Scientist: The target is an acylphosphatase from Acidobacteriota: MITAKRYFVQGRVQGVGFRFFVEDVASGLGLKGFVRNLSDGRVEVYAVGEESVLDRLRDQLQVGPRSSRVEQVVEMAAEVVHSKTFCIERSL

The starting binder is an antibody Fv: VH: QVQLVQSGAEVKKPGSSVKVSCKASGGTSTKYFISWVRQAPGQGLEYLGYIVMGNGNARYNQKFKGRVTITADKSTSTAYMELSSLRSEDTAVYYCARSPQYYSGDYKFAYWGQGTMVTVSS VL: DVVMTQSPLSLPVTLGQPASISCRSSQSLVPGLAPQLLYWFQQRPGQSPRRLIYKVSNRSSGVPDRFSGSGSGTDFTLKISRVEAEDVGVYYCMQGDHFPYTFGQGTKLEIK

Predicted structure:
């Protein structure tokens, strides 16, 4: 079943290659959506796909790239907004 | 070489609790999950849950939620599984298992501990 | 939960002959681009489980090439091209796609 989730990642997660890490993971999993930095220091991930594939993304967000230190991943349900790709969006 | 060494066998009475440790050593990665799996005598394998070692976030099989608690001490690279309100049905060998790192692998359960026998009897 | 059903549960095999173990999931593992997280484990008598196969068909390091995995969707197979005495033990499939992860009930391989 196709669904959408929004993730907020807290910790030392900006300036450590996190957005590129998420783009690589999500694209490799066939997920659609975006990742972006937030002004409060978090990384926001919006993803659309099969629920079990989103679950794999969630596990990868808990790990992050080598330079990162992930403290928390908050998951929320979200409305499906169809897109053709997974991309890095402008920071907010 | 990655090694997982578990605490020794335990004999427990019904209604008590048990805490099994799993110390990870070796390897160069600092980012990994520890999973817990059990095997009752003569039976198959049953998944309990996992913990993210770096931040202590745990996820549980709903069947055991409320009785199982998984924790970690990352300074000693040790994970713990505590099972409360023990019953005779909880008699099993409890294993920890570690995924090889990292997002490049969906390679779970590459390394296993030696197992910890927990016997629940009156 | 996804139920993993193995067949046969007991598998007596003559040394040097092939063996095949079936594993069926109660629902399809992940379709599309994502790899299916289907594993095979070997548990020799008195030992911890050992991962043989990950992602349906990839052999773990140190696993002889006489072991192979295949399948997709709901149907998966572990094959041993020529059974050796050291292959005695119980074989489990496991799915890692739908939490909680679940194992098949096991197949006991014996030399007859």
């Amino acid at each position: 079943m196709i669904t959408a989730k929004r993730y907020f990642v807290q910790g030392r997660v900006q300036g450590v290659g996190f957005r590129f890490f998420v783009e690589d993971v999500a694209s490799g999993l066939g997920l659609k959506g975006f990742v972006r930095n937030l002004s409060d220091g978090r990384v926001e991930v919006y993803a659309v796909g099969e629920e079990s594939v989103l679950d794999r993304l969630r596990d990868q967000l808990q790990v992050g790239p080598r330079s990162s230190r992930v403290e928390q991943v908050v998951e929320m349900a979200a409305e499906v907004v169809h897109s053709k790709t997974f991309c890095i969006e402008r920071s907010l | 070489q990655v090694q997982l060494v578990q605490s020794g066998a335990e004999v427990k009475k019904p209604g008590s609790s048990v805490k099994v440790s799993c110390k990870a050593s070796g390897g160069t990665s600092t980012k990994y999950f520890i999973s817990w799996v059990r095997q009752a005598p003569g039976q198959g394998l049953e998944y309990l849950g996992y913990i993210v070692m770096g931040n202590g976030n745990a996820r549980y099989n709903q069947k055991f939620k409320g009785r199982v608690t998984i924790t970690a001490d990352k300074s000693t690279s040790t994970a713990y599984m505590e099972l409360s309100s023990l019953r005779s049905e909880d008699t099993a060998v409890y294993y920890c298992a570690r995924s090889p790192q990292y997002y490049s692998g969906d390679y779970k359960f590459a390394y296993w501990g030696q197992g910890t026998m927990v016997t629940v009897s009156s | 939960d996804v139920v993993m059903t193995q067949s046969p549960l007991s598998l007596p095999v003559t040394l040097g002959q092939p063996a095949s173990i079936s594993c069926r999931s109660s629902q399809s593992l992940v379709p599309g681009l994502a790899p299916q997280l289907l594993y095979w484990f070997q548990q020799r008598p008195g030992q911890s489980p050992r991962r043989l196969i990950y992602k349906v068909s990839n052999r773990s390091s140190g696993v002889p090439d006489r072991f192979s995995g295949s399948g997709s969707g709901t149907d998966f197979t572990l094959k041993i091209s020529r059974v050796e005495a050291e292959d005695v033990g119980v074989y489990y499939c496991m799915q890692g796609d739908h939490f909680p992860y679940t194992f098949g009930q096991g197949t006991k391989l014996e030399i007859k």

Where do they meet?

Colleague: Mainly along the target helix running through S52 to V63. With each chain numbered sequentially, heavy-chain residues surround target D55, D59, Q62 and V63, while light-chain loops cover target V53 and R56. Every structure here, like every gain, loss or lack of change, is computed rather than measured.

Scientist: With that design as the baseline, what does light-chain D97T in CDR-L3 do?

Colleague: Predicted affinity rises, and this variant becomes the baseline. The aspartate forms a salt bridge with target R56, whereas threonine only grazes target S52. Elsewhere, light-chain P31 settles against target V53, and heavy-chain Y103 loses its packing with target V25. The light chain may sit better without the aspartate, though these contacts don't fully explain why giving up a salt bridge helps.

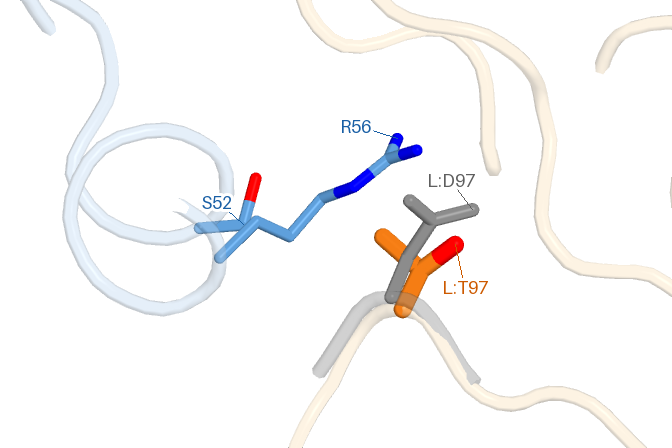
Light-chain D97T beside target S52 and R56, with the old side chain gray, the new one orange and target residues blue. The close-ups each come from a single predicted structure, whose polar contacts are dashed; the text counts only contacts that most of the models share.

Scientist: What about heavy-chain N57S in CDR-H2 with light-chain L37Q in CDR-L1?

Colleague: The pair is predicted to bind more weakly, so the baseline stays. Asparagine hydrogen-bonds to target Q62, which the shorter serine hardly reaches. Glutamine lies against target R56 as leucine does, but is more polar, and heavy-chain Y103 regains target V25. The missing hydrogen bond is a plausible cause, although neither swap is seen alone.

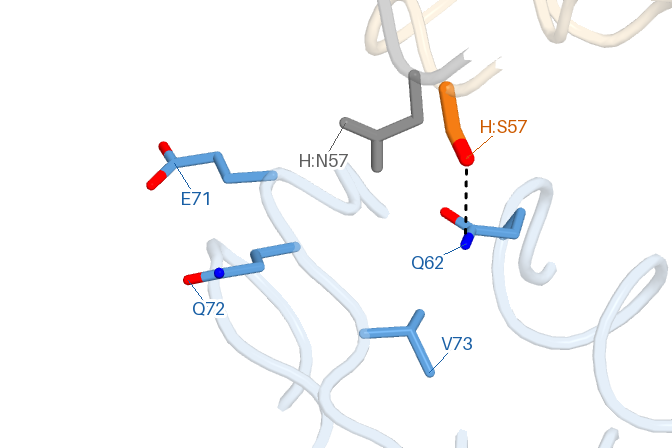
Heavy-chain N57S with target Q62, E71, Q72 and V73.

Scientist: And light-chain H98V in CDR-L3?

Colleague: Predicted affinity falls sharply, and histidine stays. Both side chains merely brush target S52, so the local contact explains little. Farther off, heavy-chain K108 loses its salt bridge to target D59, while heavy-chain Y50 gains a hydrogen bond to target R58. The damage may therefore be indirect, through disturbed charge pairing in the middle of the site.

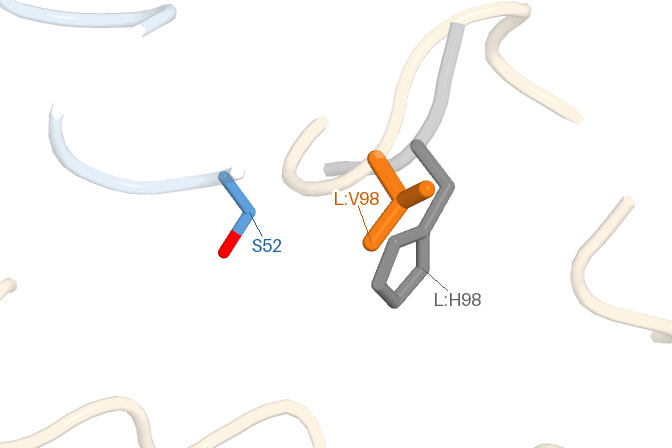
Light-chain H98V beside target S52.

Scientist: How does light-chain Y101F, in the same loop, fare?

Colleague: The modelled interaction gets weaker, so the swap is dropped. Tyrosine just reaches target D59, and phenylalanine holds no consistent contact with the target. Since they differ only by a hydroxyl, that group may support the polar surroundings of the aspartate.

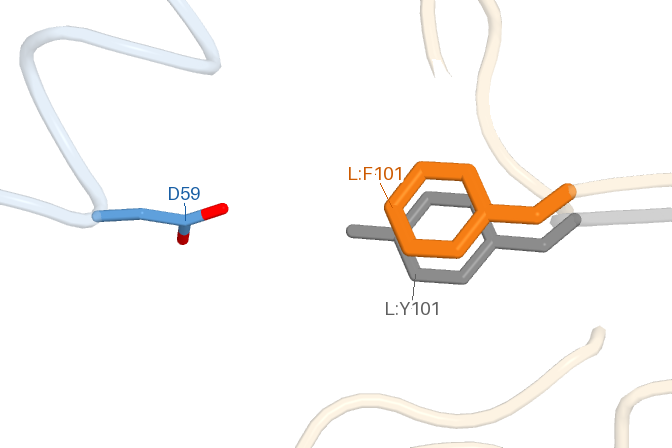
Light-chain Y101F with target D59.

Scientist: What happens with heavy-chain N55T in CDR-H2?

Colleague: It is predicted to stabilize the complex and joins the baseline. Asparagine hydrogen-bonds to target Q62 and the backbone of target V70, and rests against target E71. Threonine keeps only the Q62 bond, but packs against both Q62 and V70. Heavy-chain Y50 and Y107 also gain packing with target D59 and Q60, respectively. A branched side chain offering both a hydroxyl and a methyl seems to suit this partly nonpolar patch.

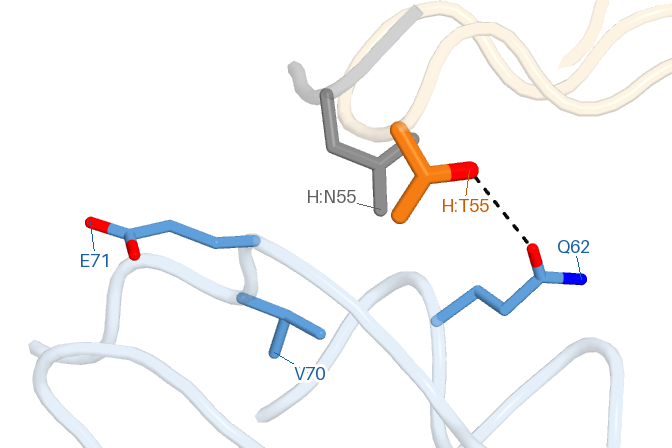
Heavy-chain N55T among target Q62, V70 and E71.

Scientist: What does heavy-chain K31F do in CDR-H1?

Colleague: That variant is predicted to bind far more weakly, and lysine stays. Lysine lies along target V63 and R66 and hydrogen-bonds to target S68 and the backbones of V63 and S68. With phenylalanine, the complex can't be placed reliably, so its contacts are unknown. The ring has no hydrogen-bond donor, which probably costs the binder an anchor.

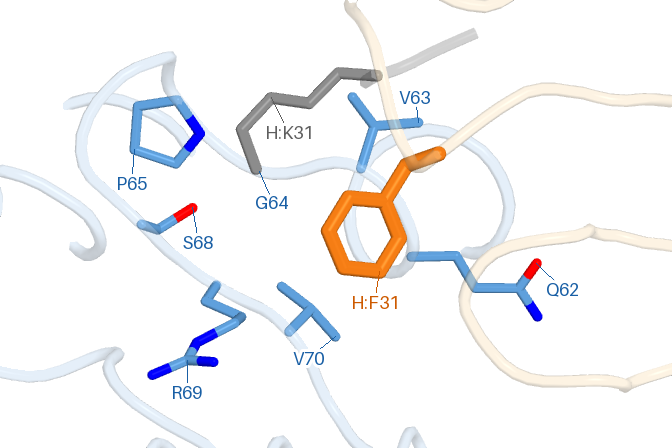
Heavy-chain K31F with nearby target residues, including V63, G64, P65 and S68.

Scientist: Back in CDR-L3, what about light-chain Y101R?

Colleague: Predicted affinity falls, leaving the baseline unchanged. Arginine could in principle pair with target D59, but like tyrosine it only skims that residue. Heavy-chain Y107 also loses its packing against target Q60. Taken with the phenylalanine variant, this suggests that the position favors the ring and hydroxyl together.

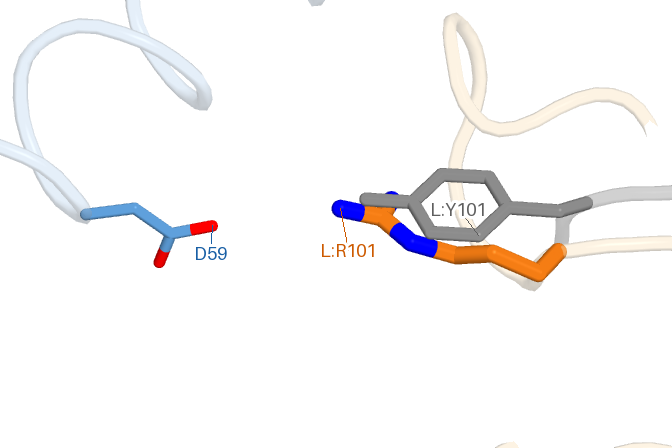
Light-chain Y101R with target D59.

Scientist: And heavy-chain Y103D/Y107H in CDR-H3?

Colleague: Predicted affinity is about the same, and the pair isn't adopted. In the baseline, heavy-chain Y103 lies against target V25 and Q60, and Y107 against Q60. Aspartate barely reaches target V63, and histidine finds no lasting partner. Meanwhile, heavy-chain T55 gains packing with target E71 and Q72, and light-chain A34 loses target L29 and V53. Either the gains offset the losses, or these rings contribute little.

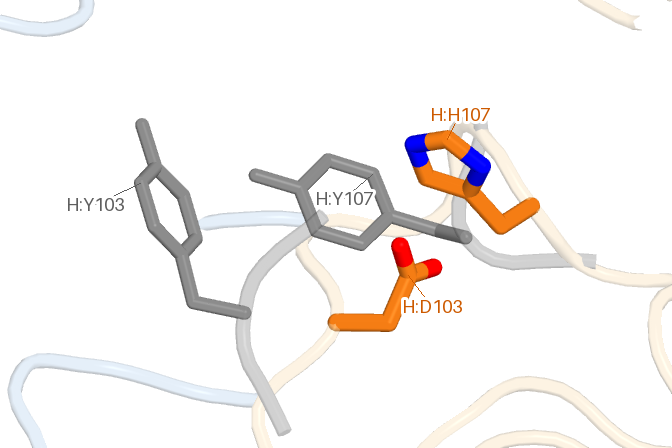
Heavy-chain Y103D/Y107H, with the old binder laid onto the new pose and no target residue close enough to be drawn.

Scientist: What about heavy-chain Y103R alone?

Colleague: The modelled interaction holds roughly steady, so tyrosine stays. Packing against target V25 and Q60 gives way to a glancing contact with target D24. Heavy-chain D106 gains a salt bridge to target R56, while heavy-chain Y107 loses target Q60. Both variants that put a charge at this position are tolerated, so its ring looks dispensable.

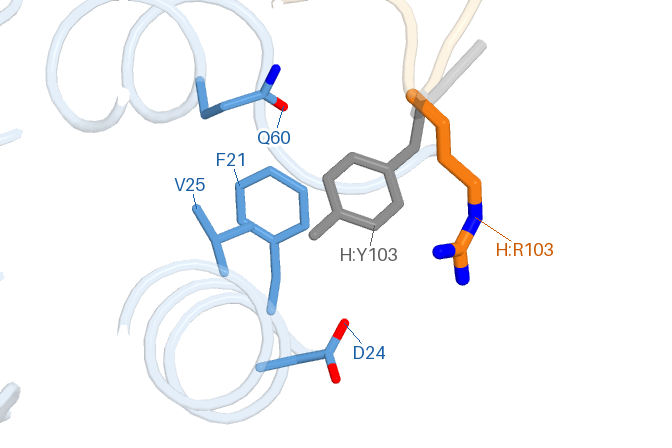
Heavy-chain Y103R with target F21, D24, V25 and Q60.

Scientist: How does heavy-chain T55I in CDR-H2 compare?

Colleague: It is predicted to bind about as tightly, and threonine is retained. Isoleucine gives up the hydrogen bond to target Q62 but extends the packing from target Q62 and V70 to E71 and Q72. Heavy-chain Y102 and Y107 lose packing with target R66 and Q60, respectively. Extra nonpolar surface may compensate, which fits a preference here for branched shape more than polarity.

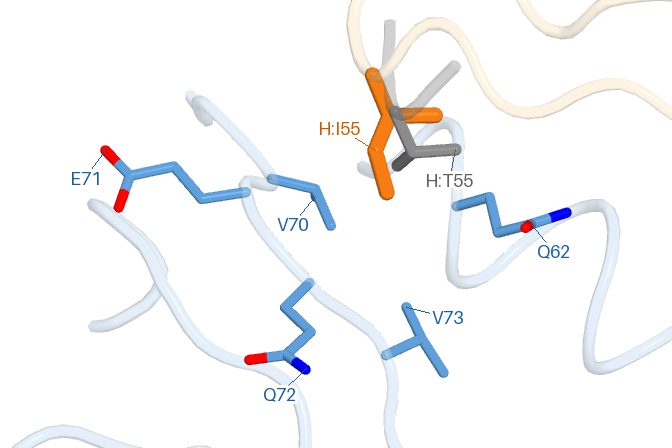
Heavy-chain T55I with target Q62 and V70 through V73.

Scientist: What comes of light-chain P31L/L33I in CDR-L1?

Colleague: The modelled interaction gets stronger, and both swaps enter the baseline. Leucine covers target E50 and V53, as proline does. Isoleucine nestles against target G30, where the old leucine only brushes L29 and G30. Heavy-chain R59 adds packing with target D55, and heavy-chain D106 gains a salt bridge to target R56, though heavy-chain Y107 loses target Q60. Glycine leaves its backbone accessible, so a closer fit there may help, but the credit can't be divided between the swaps.

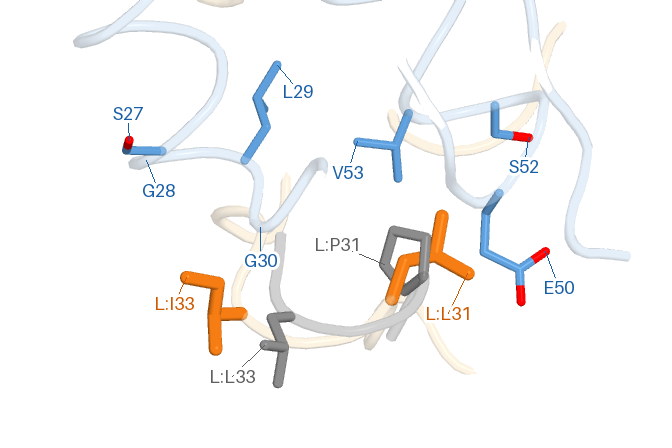
Light-chain P31L/L33I with target residues including L29, G30, E50 and V53.

Scientist: And heavy-chain D106E in CDR-H3?

Colleague: Predicted affinity hardly moves, so aspartate stays. Either acid forms the salt bridge with target R56. The flexible arginine can presumably accommodate glutamate's extra methylene without gaining anything from it.

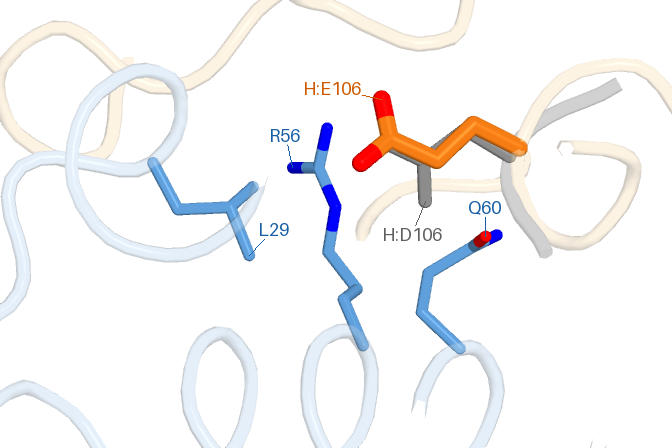
Heavy-chain D106E with target L29, R56 and Q60.

Scientist: What about heavy-chain Y102W in that loop?

Colleague: The complex is predicted to be about equally stable, and the swap isn't kept. Tyrosine and tryptophan both make only marginal contact with target R66. Aromatic rings can stack against arginine, but the larger ring builds no closer contact here.

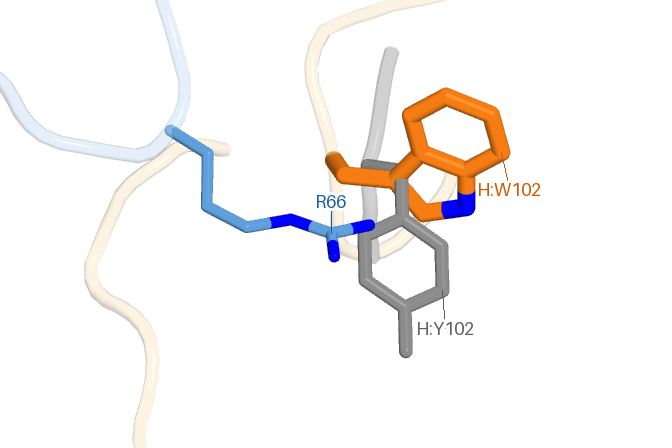
Heavy-chain Y102W beside target R66.

Scientist: What does heavy-chain V52Q in CDR-H2 do?

Colleague: It is predicted to destabilize the complex greatly, so valine stays. Valine sits against target Q62, whereas glutamine keeps no steady hold on the target. The binder shifts position, and the salt bridge between heavy-chain D106 and target R56 disappears. A longer, polar side chain probably fits poorly in a space suited to compact valine.

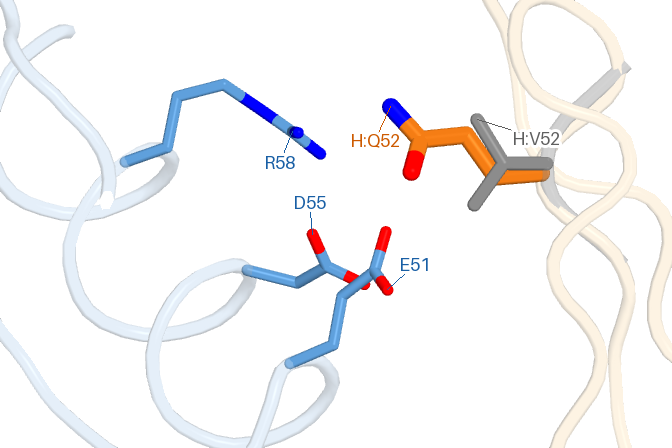
Heavy-chain V52Q with target E51, D55 and R58, the old binder laid onto the new pose.

Scientist: And heavy-chain R59S in CDR-H2 with light-chain A34D in CDR-L1?

Colleague: Predicted affinity falls steeply, and neither is kept. In the baseline, arginine packs and forms a salt bridge with target D55, despite the like charge of target R58 nearby, and alanine tucks against target L29 and V53. The variant has no dependable modelled arrangement. Losing the bridge could hurt, as could pushing a carboxylate against nonpolar residues, but the effects can't be separated.

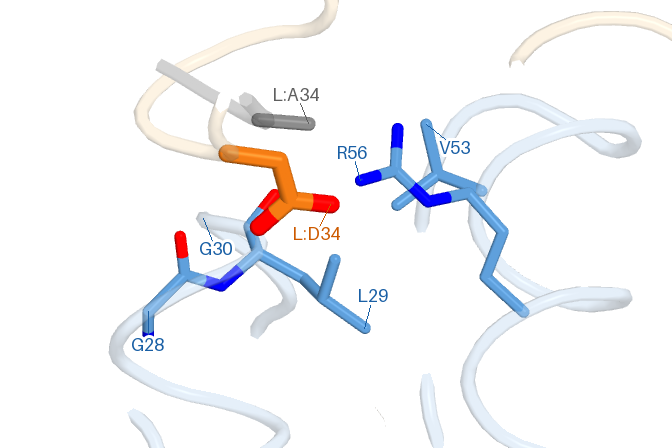
Light-chain A34D with target G28, L29, G30, V53 and R56, the variant laid onto the earlier design's pose.

Scientist: Which design comes out best overall?

Colleague: The one carrying heavy-chain N55T and light-chain P31L/L33I/D97T. It is predicted to bind far more tightly than the start, with a confidently modelled interface: VH: QVQLVQSGAEVKKPGSSVKVSCKASGGTSTKYFISWVRQAPGQGLEYLGYIVMGTGNARYNQKFKGRVTITADKSTSTAYMELSSLRSEDTAVYYCARSPQYYSGDYKFAYWGQGTMVTVSS VL: DVVMTQSPLSLPVTLGQPASISCRSSQSLVLGIAPQLLYWFQQRPGQSPRRLIYKVSNRSSGVPDRFSGSGSGTDFTLKISRVEAEDVGVYYCMQGTHFPYTFGQGTKLEIK

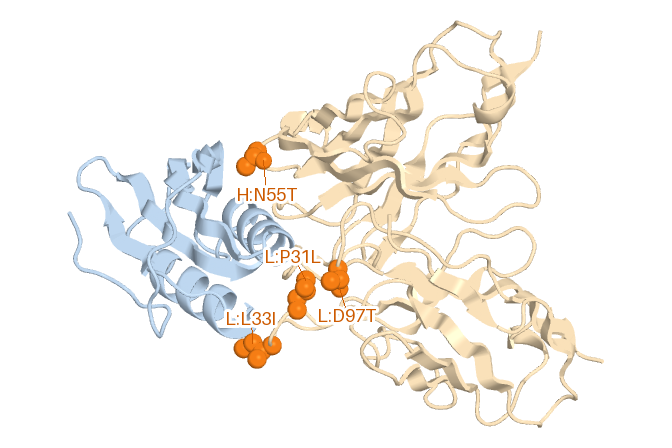
The whole final complex, with the target pale blue, the binder pale orange and side chains that differ from the start as orange spheres.

Scientist: So what does this target want from a binder?

Colleague: The predictions favor polar anchors with snug packing beside them. On the heavy chain, that means K31 donating hydrogen bonds to the target backbone, and compact V52, branched threonine or isoleucine at 55, and hydrogen-bonding N57 around target Q62. Heavy-chain F33 and Y50 lay their rings against target D59. The charges are complementary: heavy-chain R59 and K108 meet target D55 and D59, and either acid at heavy-chain 106 meets target R56.

On the light chain, they favor nonpolar L31, I33 and A34 over target L29, G30 and V53, with L37 against target R56 and threonine rather than aspartate at 97. Light-chain H98 and Y101 are worth keeping despite their faint contacts, whereas heavy-chain 102, 103 and 107 tolerate the swaps tried without benefit. The predictions argue against phenylalanine at heavy-chain 31, glutamine at heavy-chain 52, and removing heavy-chain R59 while putting an acid at light-chain 34.